# Reading the interface of a minibinder against a tick BRCT domain

The target, a BRCT domain-containing protein from Ixodidae (possibly one domain of it): MFTGLADTTGEESLGGLMAASPSTCTHLVTDKFRRTVKALSCIAKGIPILSMAWLDSCRASGSFIDHTPFLLKDKAAEKTMKFNLEATLGRAASEGGILNGWSLHATPNVLPPPQDMKEIVSCAGGKYLAKMPTRYADKTVIVSCEEDRRTLAQAKKSRIPVVTAEFVLSGLLRYQLDVEKHTLT

The starting 64-residue minibinder: MTAAEAVPLVAQGRIPVSLDLSDDDEEPDLDPETLRKIREAFRKNGSAVDLLYDIVKILKEFSQ

Predicted starting complex, target first:
Amino acid sequence: MFTGLADTTGEESLGGLMAASPSTCTHLVTDKFRRTVKALSCIAKGIPILSMAWLDSCRASGSFIDHTPFLLKDKAAEKTMKFNLEATLGRAASEGGILNGWSLHATPNVLPPPQDMKEIVSCAGGKYLAKMPTRYADKTVIVSCEEDRRTLAQAKKSRIPVVTAEFVLSGLLRYQLDVEKHTLT
Amino acid sequence: MTAAEAVPLVAQGRIPVSLDLSDDDEEPDLDPETLRKIREAFRKNGSAVDLLYDIVKILKEFSQ
Repeated sequence: MFTGLADTTGEESLGGLMAASPSTCTHLVTDKFRRTVKALSCIAKGIPILSMAWLDSCRASGSFIDHTPFLLKDKAAEKTMKFNLEATLGRAASEGGILNGWSLHATPNVLPPPQDMKEIVSCAGGKYLAKMPTRYADKTVIVSCEEDRRTLAQAKKSRIPVVTAEFVLSGLLRYQLDVEKHTLT
Repeated sequence: MTAAEAVPLVAQGRIPVSLDLSDDDEEPDLDPETLRKIREAFRKNGSAVDLLYDIVKILKEFSQ
């Protein structure tokens, strides 16, 4: 009997260690802050973002240790993008998702693309709308861009707020939603 | 993830850790030499900590 054969290709085990989505991971490890879909989705769920030093210390200790002292410290990124990672992660972990109660649709040429925007929105507790809404509703917005302006005529007639992607992206980083600031004009 | 879902992974020396080592959101295809190094790391390491450390170093070198 060779039950030990279930024990591995490197690729199968790598998939488990490399966790493809925030729904399956408890820690994100990085060398610097990057505004990637992965990082934003982790922020949205309050998943800790840690420096490589955590791995160094785990190895020195021989076990996985308390990650709290190893929160990524990237002051340049925080200054450039105007956010506080520690504060935002703390609020995301305690408050159940900044987009809870919100419904969002992203038009085709938005960056990050609609599929990625859907993941970020869902991780933040929001409802992603597969079709563009045609009627006003509270906390319902369209994420769009200049390239997609010609698709927005009905939304404008219905007075549905239209925002840039920064409503979501900067809103996550700063833990602050501001429709007026990010209105697409 | 609950404690009940995590315990089998820890018992097998696996922790659900994600890595963000690239500006690109797409995961690149690993070349055969990198895959060989990863397979060797799995063969050599008996602990999840040592394995994770080795995997991260291999992937960081791949990503430059």

The binder's strand pairs with target T26, H27 and V29, and the following loop reaches target R34 to K38. Its third helix lies against target M52, L55, R59 and F64. All structures here, and all verdicts on binding, come from computation rather than experiment.

Each step mutates the reference, the best design so far, which is replaced only when a variant outranks it. Mutations always name binder residues.

## The strand, loop and third helix

Step 1. Strand residue L19 packs on target M18 and V29, loop residue D25 on target T36 and V37, and helix residue K60 forms a salt bridge with target D31. What does L19→E + D25→F + K60→H do?

Prediction: The variant ranks lower, with no reliable pose. A charge in a hydrophobic spot and a lost salt bridge are both plausible causes.

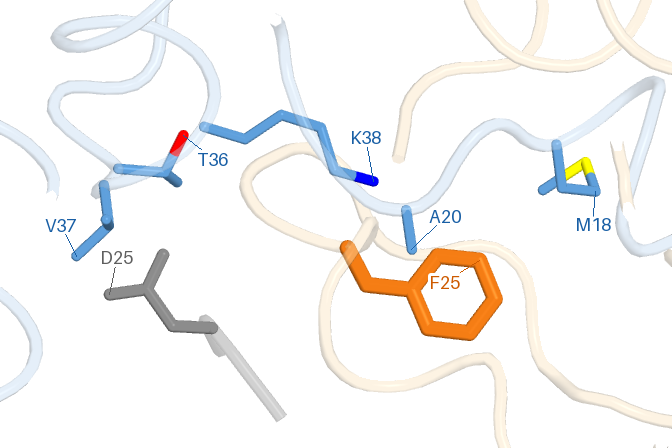
D25→F near target T36, V37 and K38; close-ups show old side chains gray, new ones orange and target residues blue. Throughout, dashed lines are the polar contacts of just the one model drawn; a bond that most other predictions lack is treated as absent in the text.

Step 2. Loop residue R14 has no lasting contact, while helix residue Y53 rests on target L55, D56 and R59. How does R14→I + Y53→K fare?

Prediction: It scores far below the reference, and its placement is uncertain. Lysine probably replaces the ring's broad surface poorly, though R14→I may contribute.

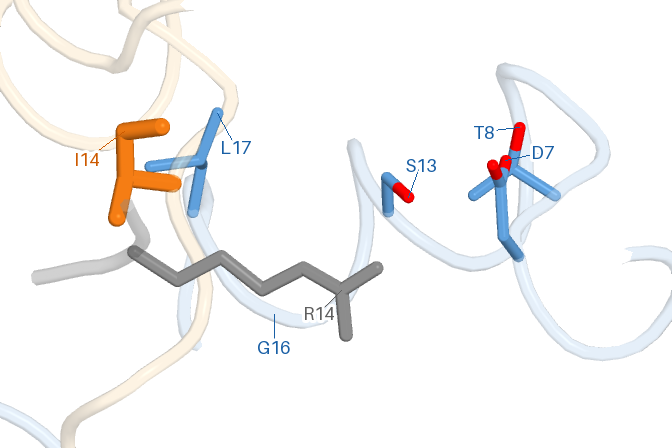
R14→I near target S13, G16 and L17.

Step 3. Helix residue D50 pairs with target R59, and D25 lies near the like-charged target D116. With Y53 also changed, what follows from D25→R + D50→F + Y53→D?

Prediction: Binding is predicted to weaken greatly, and no dependable pose emerges. Any relief of repulsion may be outweighed by losing both a salt bridge and the tyrosine ring.

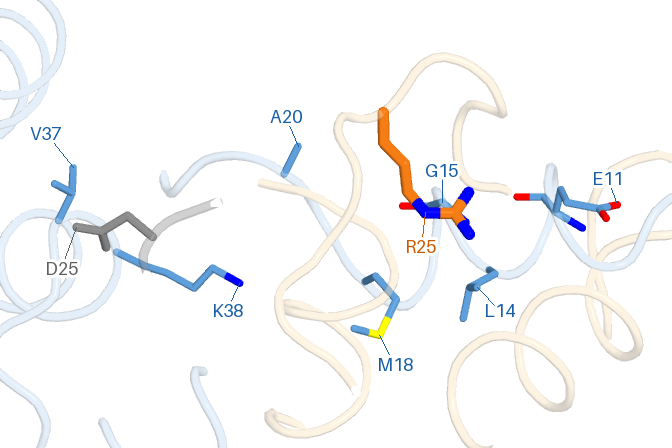
D25→R near target M18, V37 and K38.

Step 4. K60→R keeps the positive charge facing target D31. Does it matter?

Prediction: The ranking is about the same. The pose shifts, arginine packs on target M52 instead of bridging to D31, and binder L59 leaves target M18. That salt bridge appears replaceable.

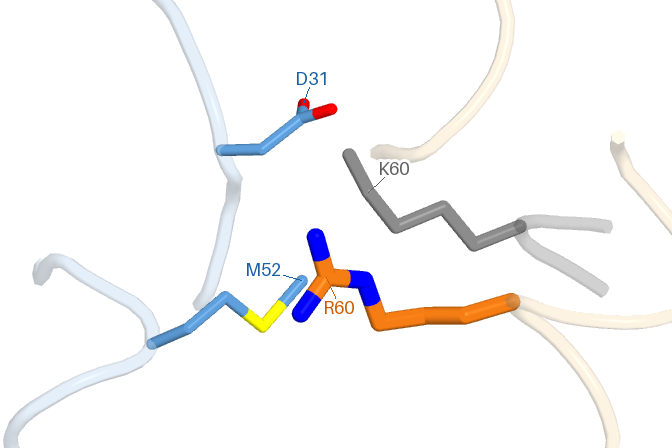
K60→R with target D31 and M52.

Step 5. Loop residue L30 grazes target L14. In the helix, D50 pairs with target R59, L52 packs on target L55 and F64, and L59 on target M18. What of L30→Q + D50→F + L52→A + L59→E?

Prediction: By the model, it is far less likely to bind, and its pose is unresolved. Removing three leucines plausibly strips away hydrophobic packing.

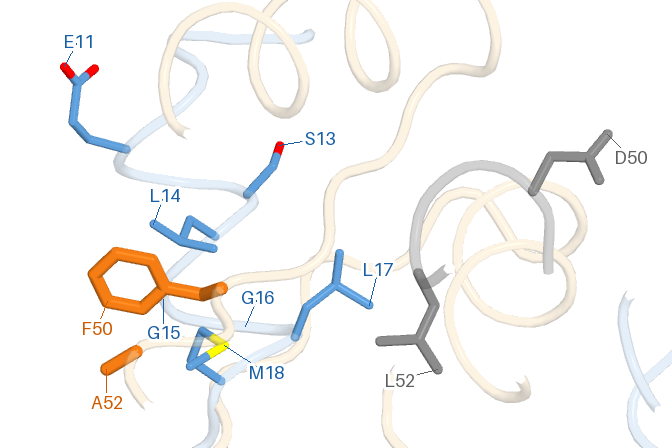
D50→F and L52→A with target L14, L17 and M18.

Step 6. Helix residue I55 only brushes target L14 and M18. What does I55→A change?

Prediction: It ranks lower, without a trustworthy pose. Such faint contacts hardly explain this; isoleucine may also support the binder's own fold.

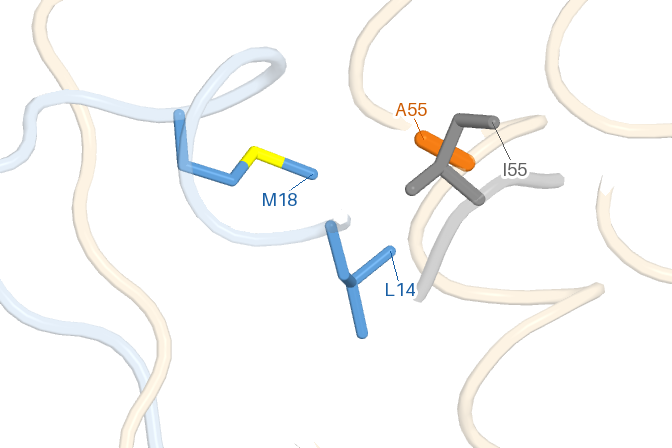
I55→A with target L14 and M18.

## The paired strand and its neighbours

Step 7. V17 packs on target V29 and W54, while S18 touches target C25 and pairs through its backbone with target H27 and V29. How does V17→W + S18→V compare?

Prediction: It scores below the reference and finds no clear placement. Tryptophan may be too bulky here, although neither mutation is tested alone.

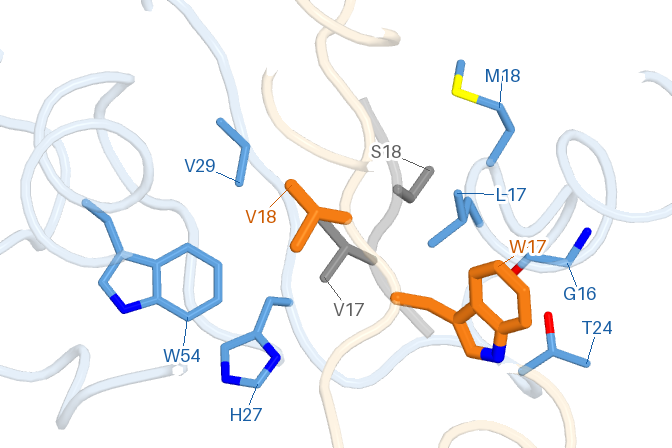
V17→W and S18→V near target H27, V29 and W54.

Step 8. Beyond S18, loop residue L21 skims target D31, R34 and M52, and E27 forms a salt bridge with target K38. What comes of S18→D + L21→F + E27→L?

Prediction: The ranking is essentially unchanged. D18 keeps the strand pairing and takes over the bridge to target K38. F21 packs on target T30, D31 and M52 and hydrogen-bonds through its backbone to R34. Binder L27 has no steady contact and L59 leaves target M18, so gains and losses may cancel.

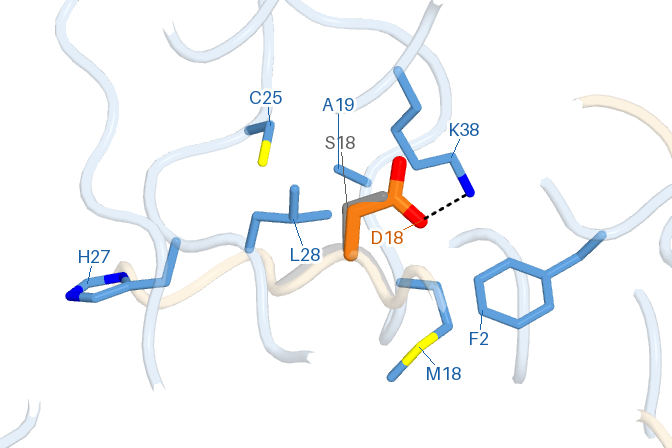
S18→D near target H27, L28 and K38.

Step 9. L19 covers target M18 and V29, while D23 and K60 form salt bridges with target R34 and D31, respectively. What about L19→N + D23→S + K60→E?

Prediction: It is predicted to bind much more weakly, with no credible pose. Both bridges become impossible, and glutamate may repel target D31.

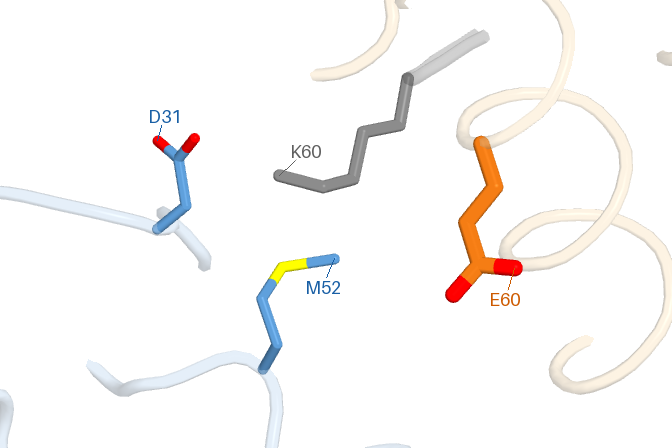
K60→E with target D31 and M52.

Step 10. L19→V shortens the side chain lying on target M18 and V29. What is the effect?

Prediction: It ranks higher and becomes the reference. The pose shifts, keeping the backbone hydrogen bond to target K38 but losing that packing. The contacts do not explain the gain; valine's preference for strands might.

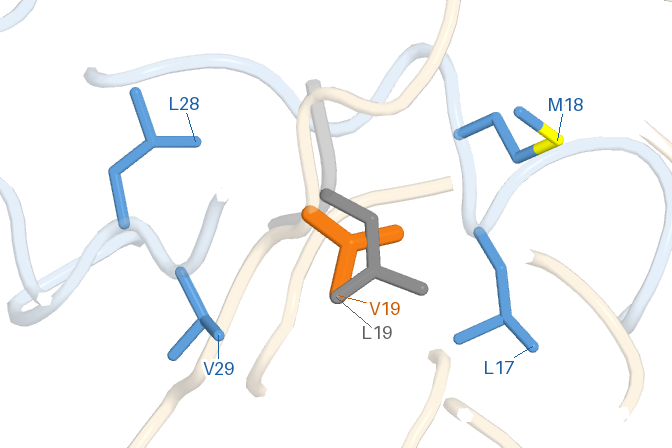
L19→V near target M18, L28 and V29.

## Along the strand and its flanking contacts

Step 11. L21 lightly touches target D31 and R34, D25 hydrogen-bonds to the backbone of target V37, and I38, in the second helix, packs on target L14. How does L21→A + D25→T + I38→L do?

Prediction: It falls far below the reference, its pose uncertain. The loop may lose support, but the cause cannot be assigned.

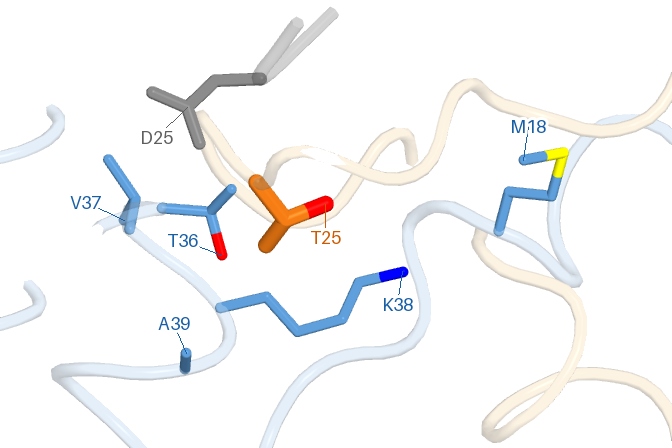
D25→T near target T36, V37 and K38.

Step 12. T2 and A3 make no stable contact. Strand residue D20 hydrogen-bonds with target V29, T30, R34 and T36, and helix residue V49 nestles among target C58, R59, S63 and F64. What does T2→P + A3→S + D20→R + V49→L bring?

Prediction: The model finds binding far less likely and settles on no pose. Arginine may be repelled by target R34 and K38, and leucine may crowd valine's niche.

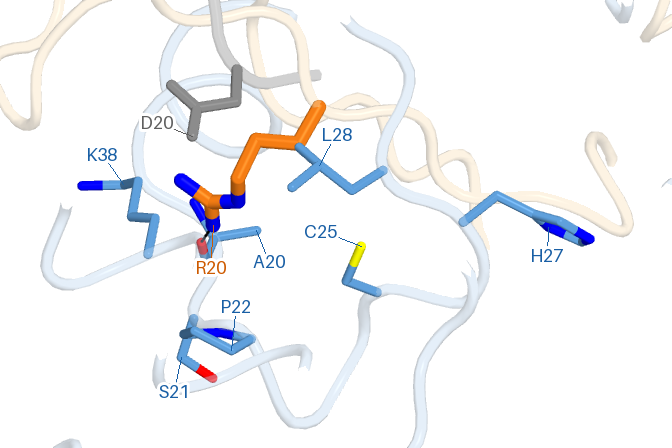
D20→R near target H27, L28 and K38.

Step 13. A3 and L59 have no steady contact in this reference, whereas helix residue V56 packs on target M52 and L55. What happens with A3→M + V56→E + L59→T?

Prediction: It ranks much lower and cannot be placed reliably. A charge against that hydrophobic patch is the likeliest culprit.

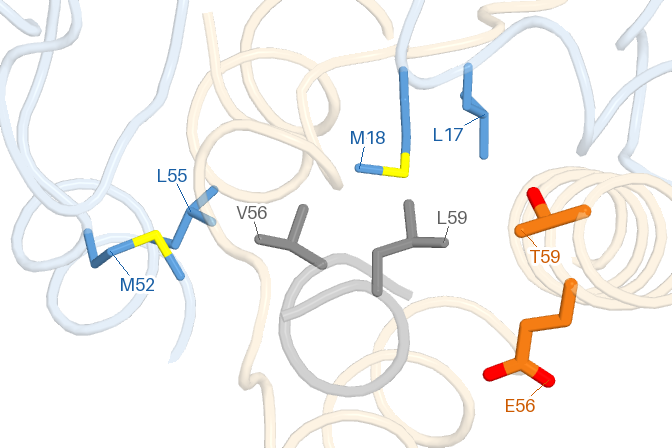
V56→E and L59→T near target M18, M52 and L55.

Step 14. P16 packs on target T24 to T26 and pairs with T26 and H27, while D25 sits on target T36 and V37, near D116. Where does P16→N + D25→N land?

Prediction: It is predicted to strengthen binding, and both mutations carry forward. In a shifted pose, N16 adds a hydrogen bond to the backbone of target T24. N25 keeps its bond to target V37 without a charge to repel D116. Either could account for the gain.

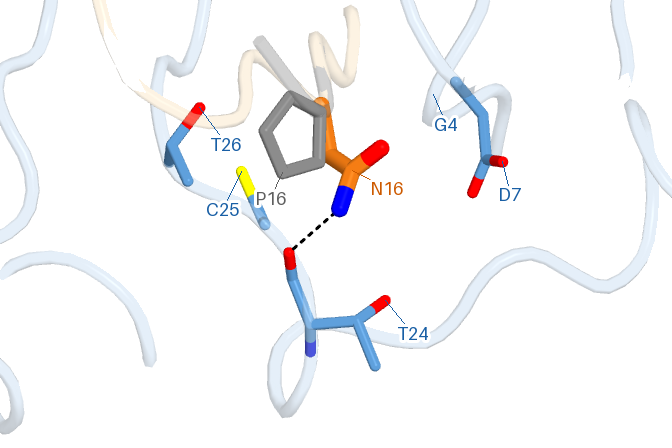
P16→N near target T24, C25 and T26.

Step 15. D20 hydrogen-bonds to target T36, D50 pairs with target R59, and Y53 covers target L55, D56 and R59. How does D20→Q + D50→E + Y53→M rank?

Prediction: Far lower, with no convincing pose. As in steps 2 and 3, losing the tyrosine is a suspect, though never an isolated one.

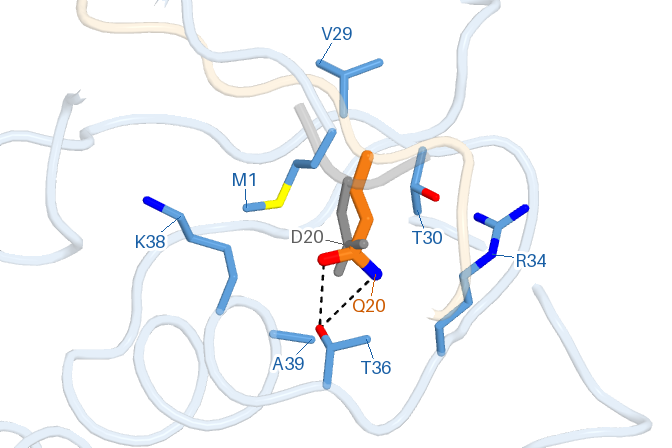
D20→Q near target R34, T36 and K38.

Step 16. Q12, in the first helix, grazes target F64, and V19 hydrogen-bonds through its backbone to target K38. What results from Q12→F + V19→E?

Prediction: It is predicted to weaken binding greatly. The binder moves: F12 reaches target K38 and M52, E19 only brushes target R34, and binder I15 and N16 lose contacts. New packing by binder P8 and L9 apparently cannot compensate for the disturbed strand.

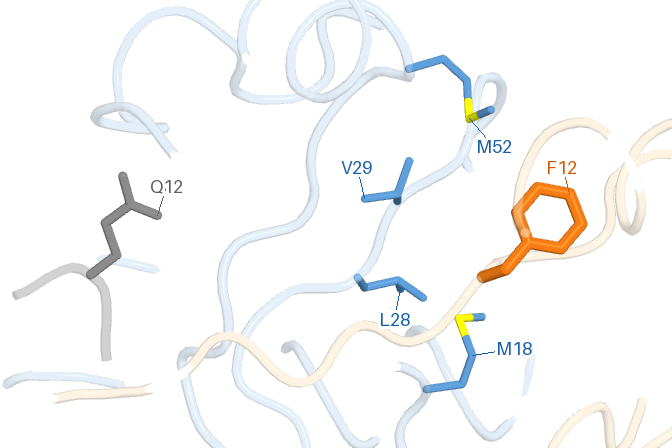
Q12→F near target M18, V29 and M52.

## The loops beside the strand

Step 17. I15 packs on target H27 and F64, L21 skims target D31, R34 and M52, and D24 has no lasting contact. What does I15→V + L21→F + D24→G do?

Prediction: It scores above the reference and replaces it. The pose shifts, V15 keeps both contacts, and F21 packs on target T30, D31 and M52, its backbone bonding to R34. Binder Y53 gains a hydrogen bond to target D56, while K60 loses its salt bridge. The ring may help, as may glycine's flexibility, but L21→F was also part of the neutral step 8.

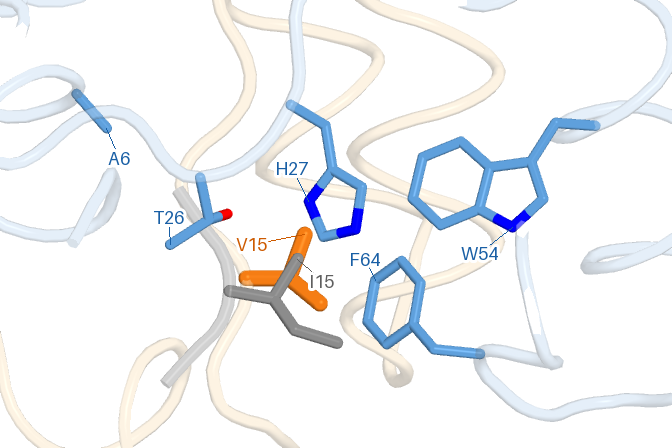
I15→V near target H27, W54 and F64.

Step 18. A4 makes no steady contact, D20 bonds with target V29, T30, R34 and T36, loop residue S22 grazes target R34 and T36, and helix residue A48 touches target F64. How does A4→D + D20→Q + S22→Y + A48→P fare?

Prediction: It is more likely to bind, by the model, and becomes the reference. With another shift in pose, Q20 keeps those hydrogen bonds and packs on target K38. Y22 bonds through its backbone to target R34, P48 adds packing on target L17, and D4 remains uninvolved. The credit cannot be divided, but glutamine's fit here suggests that step 15 suffered from its helix mutations.

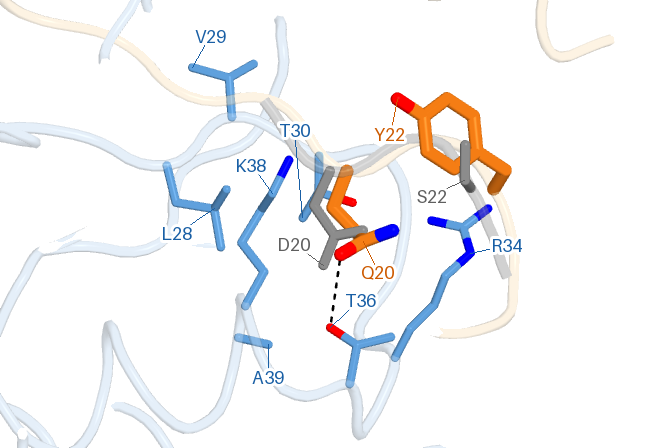
D20→Q and S22→Y near target R34, T36 and K38.

## What the target wants

The best design combines steps 10, 14, 17 and 18, ranks far above the start and has a confidently predicted interface: MTADEAVPLVAQGRVNVSVQFYDGNEEPDLDPETLRKIREAFRKNGSPVDLLYDIVKILKEFSQ

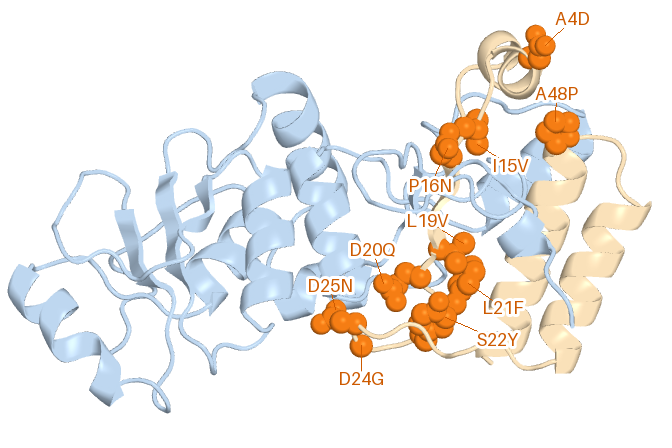
The final complex, with the target pale blue, the binder pale orange and side chains that differ from the start as orange spheres.

The predictions favor a binder strand at positions 16 to 20 whose backbone pairs with target T26, H27 and V29. It suits valine at 17 and 19, with amides at 16 and 20 for hydrogen bonding. Only L19→V improves the ranking on its own; the other gains come in groups.

In the binder's loop, the favored design has an aromatic residue at 21, glycine at 24 and neutral asparagine at 25, with acidic D23 and E27 facing target R34 and K38. In the third helix, P48, V49, L51, L52, I55 and V56 supply hydrophobic packing, and Y53 spans target M52 to R59. Position 60 tolerates lysine or arginine.

The predictions argue against trimming binder I55. More tentatively, since these changes come with others, they disfavor replacing Y53, shrinking L52, enlarging V17 or V49, placing arginine at 20, and putting glutamate at 19 or 56.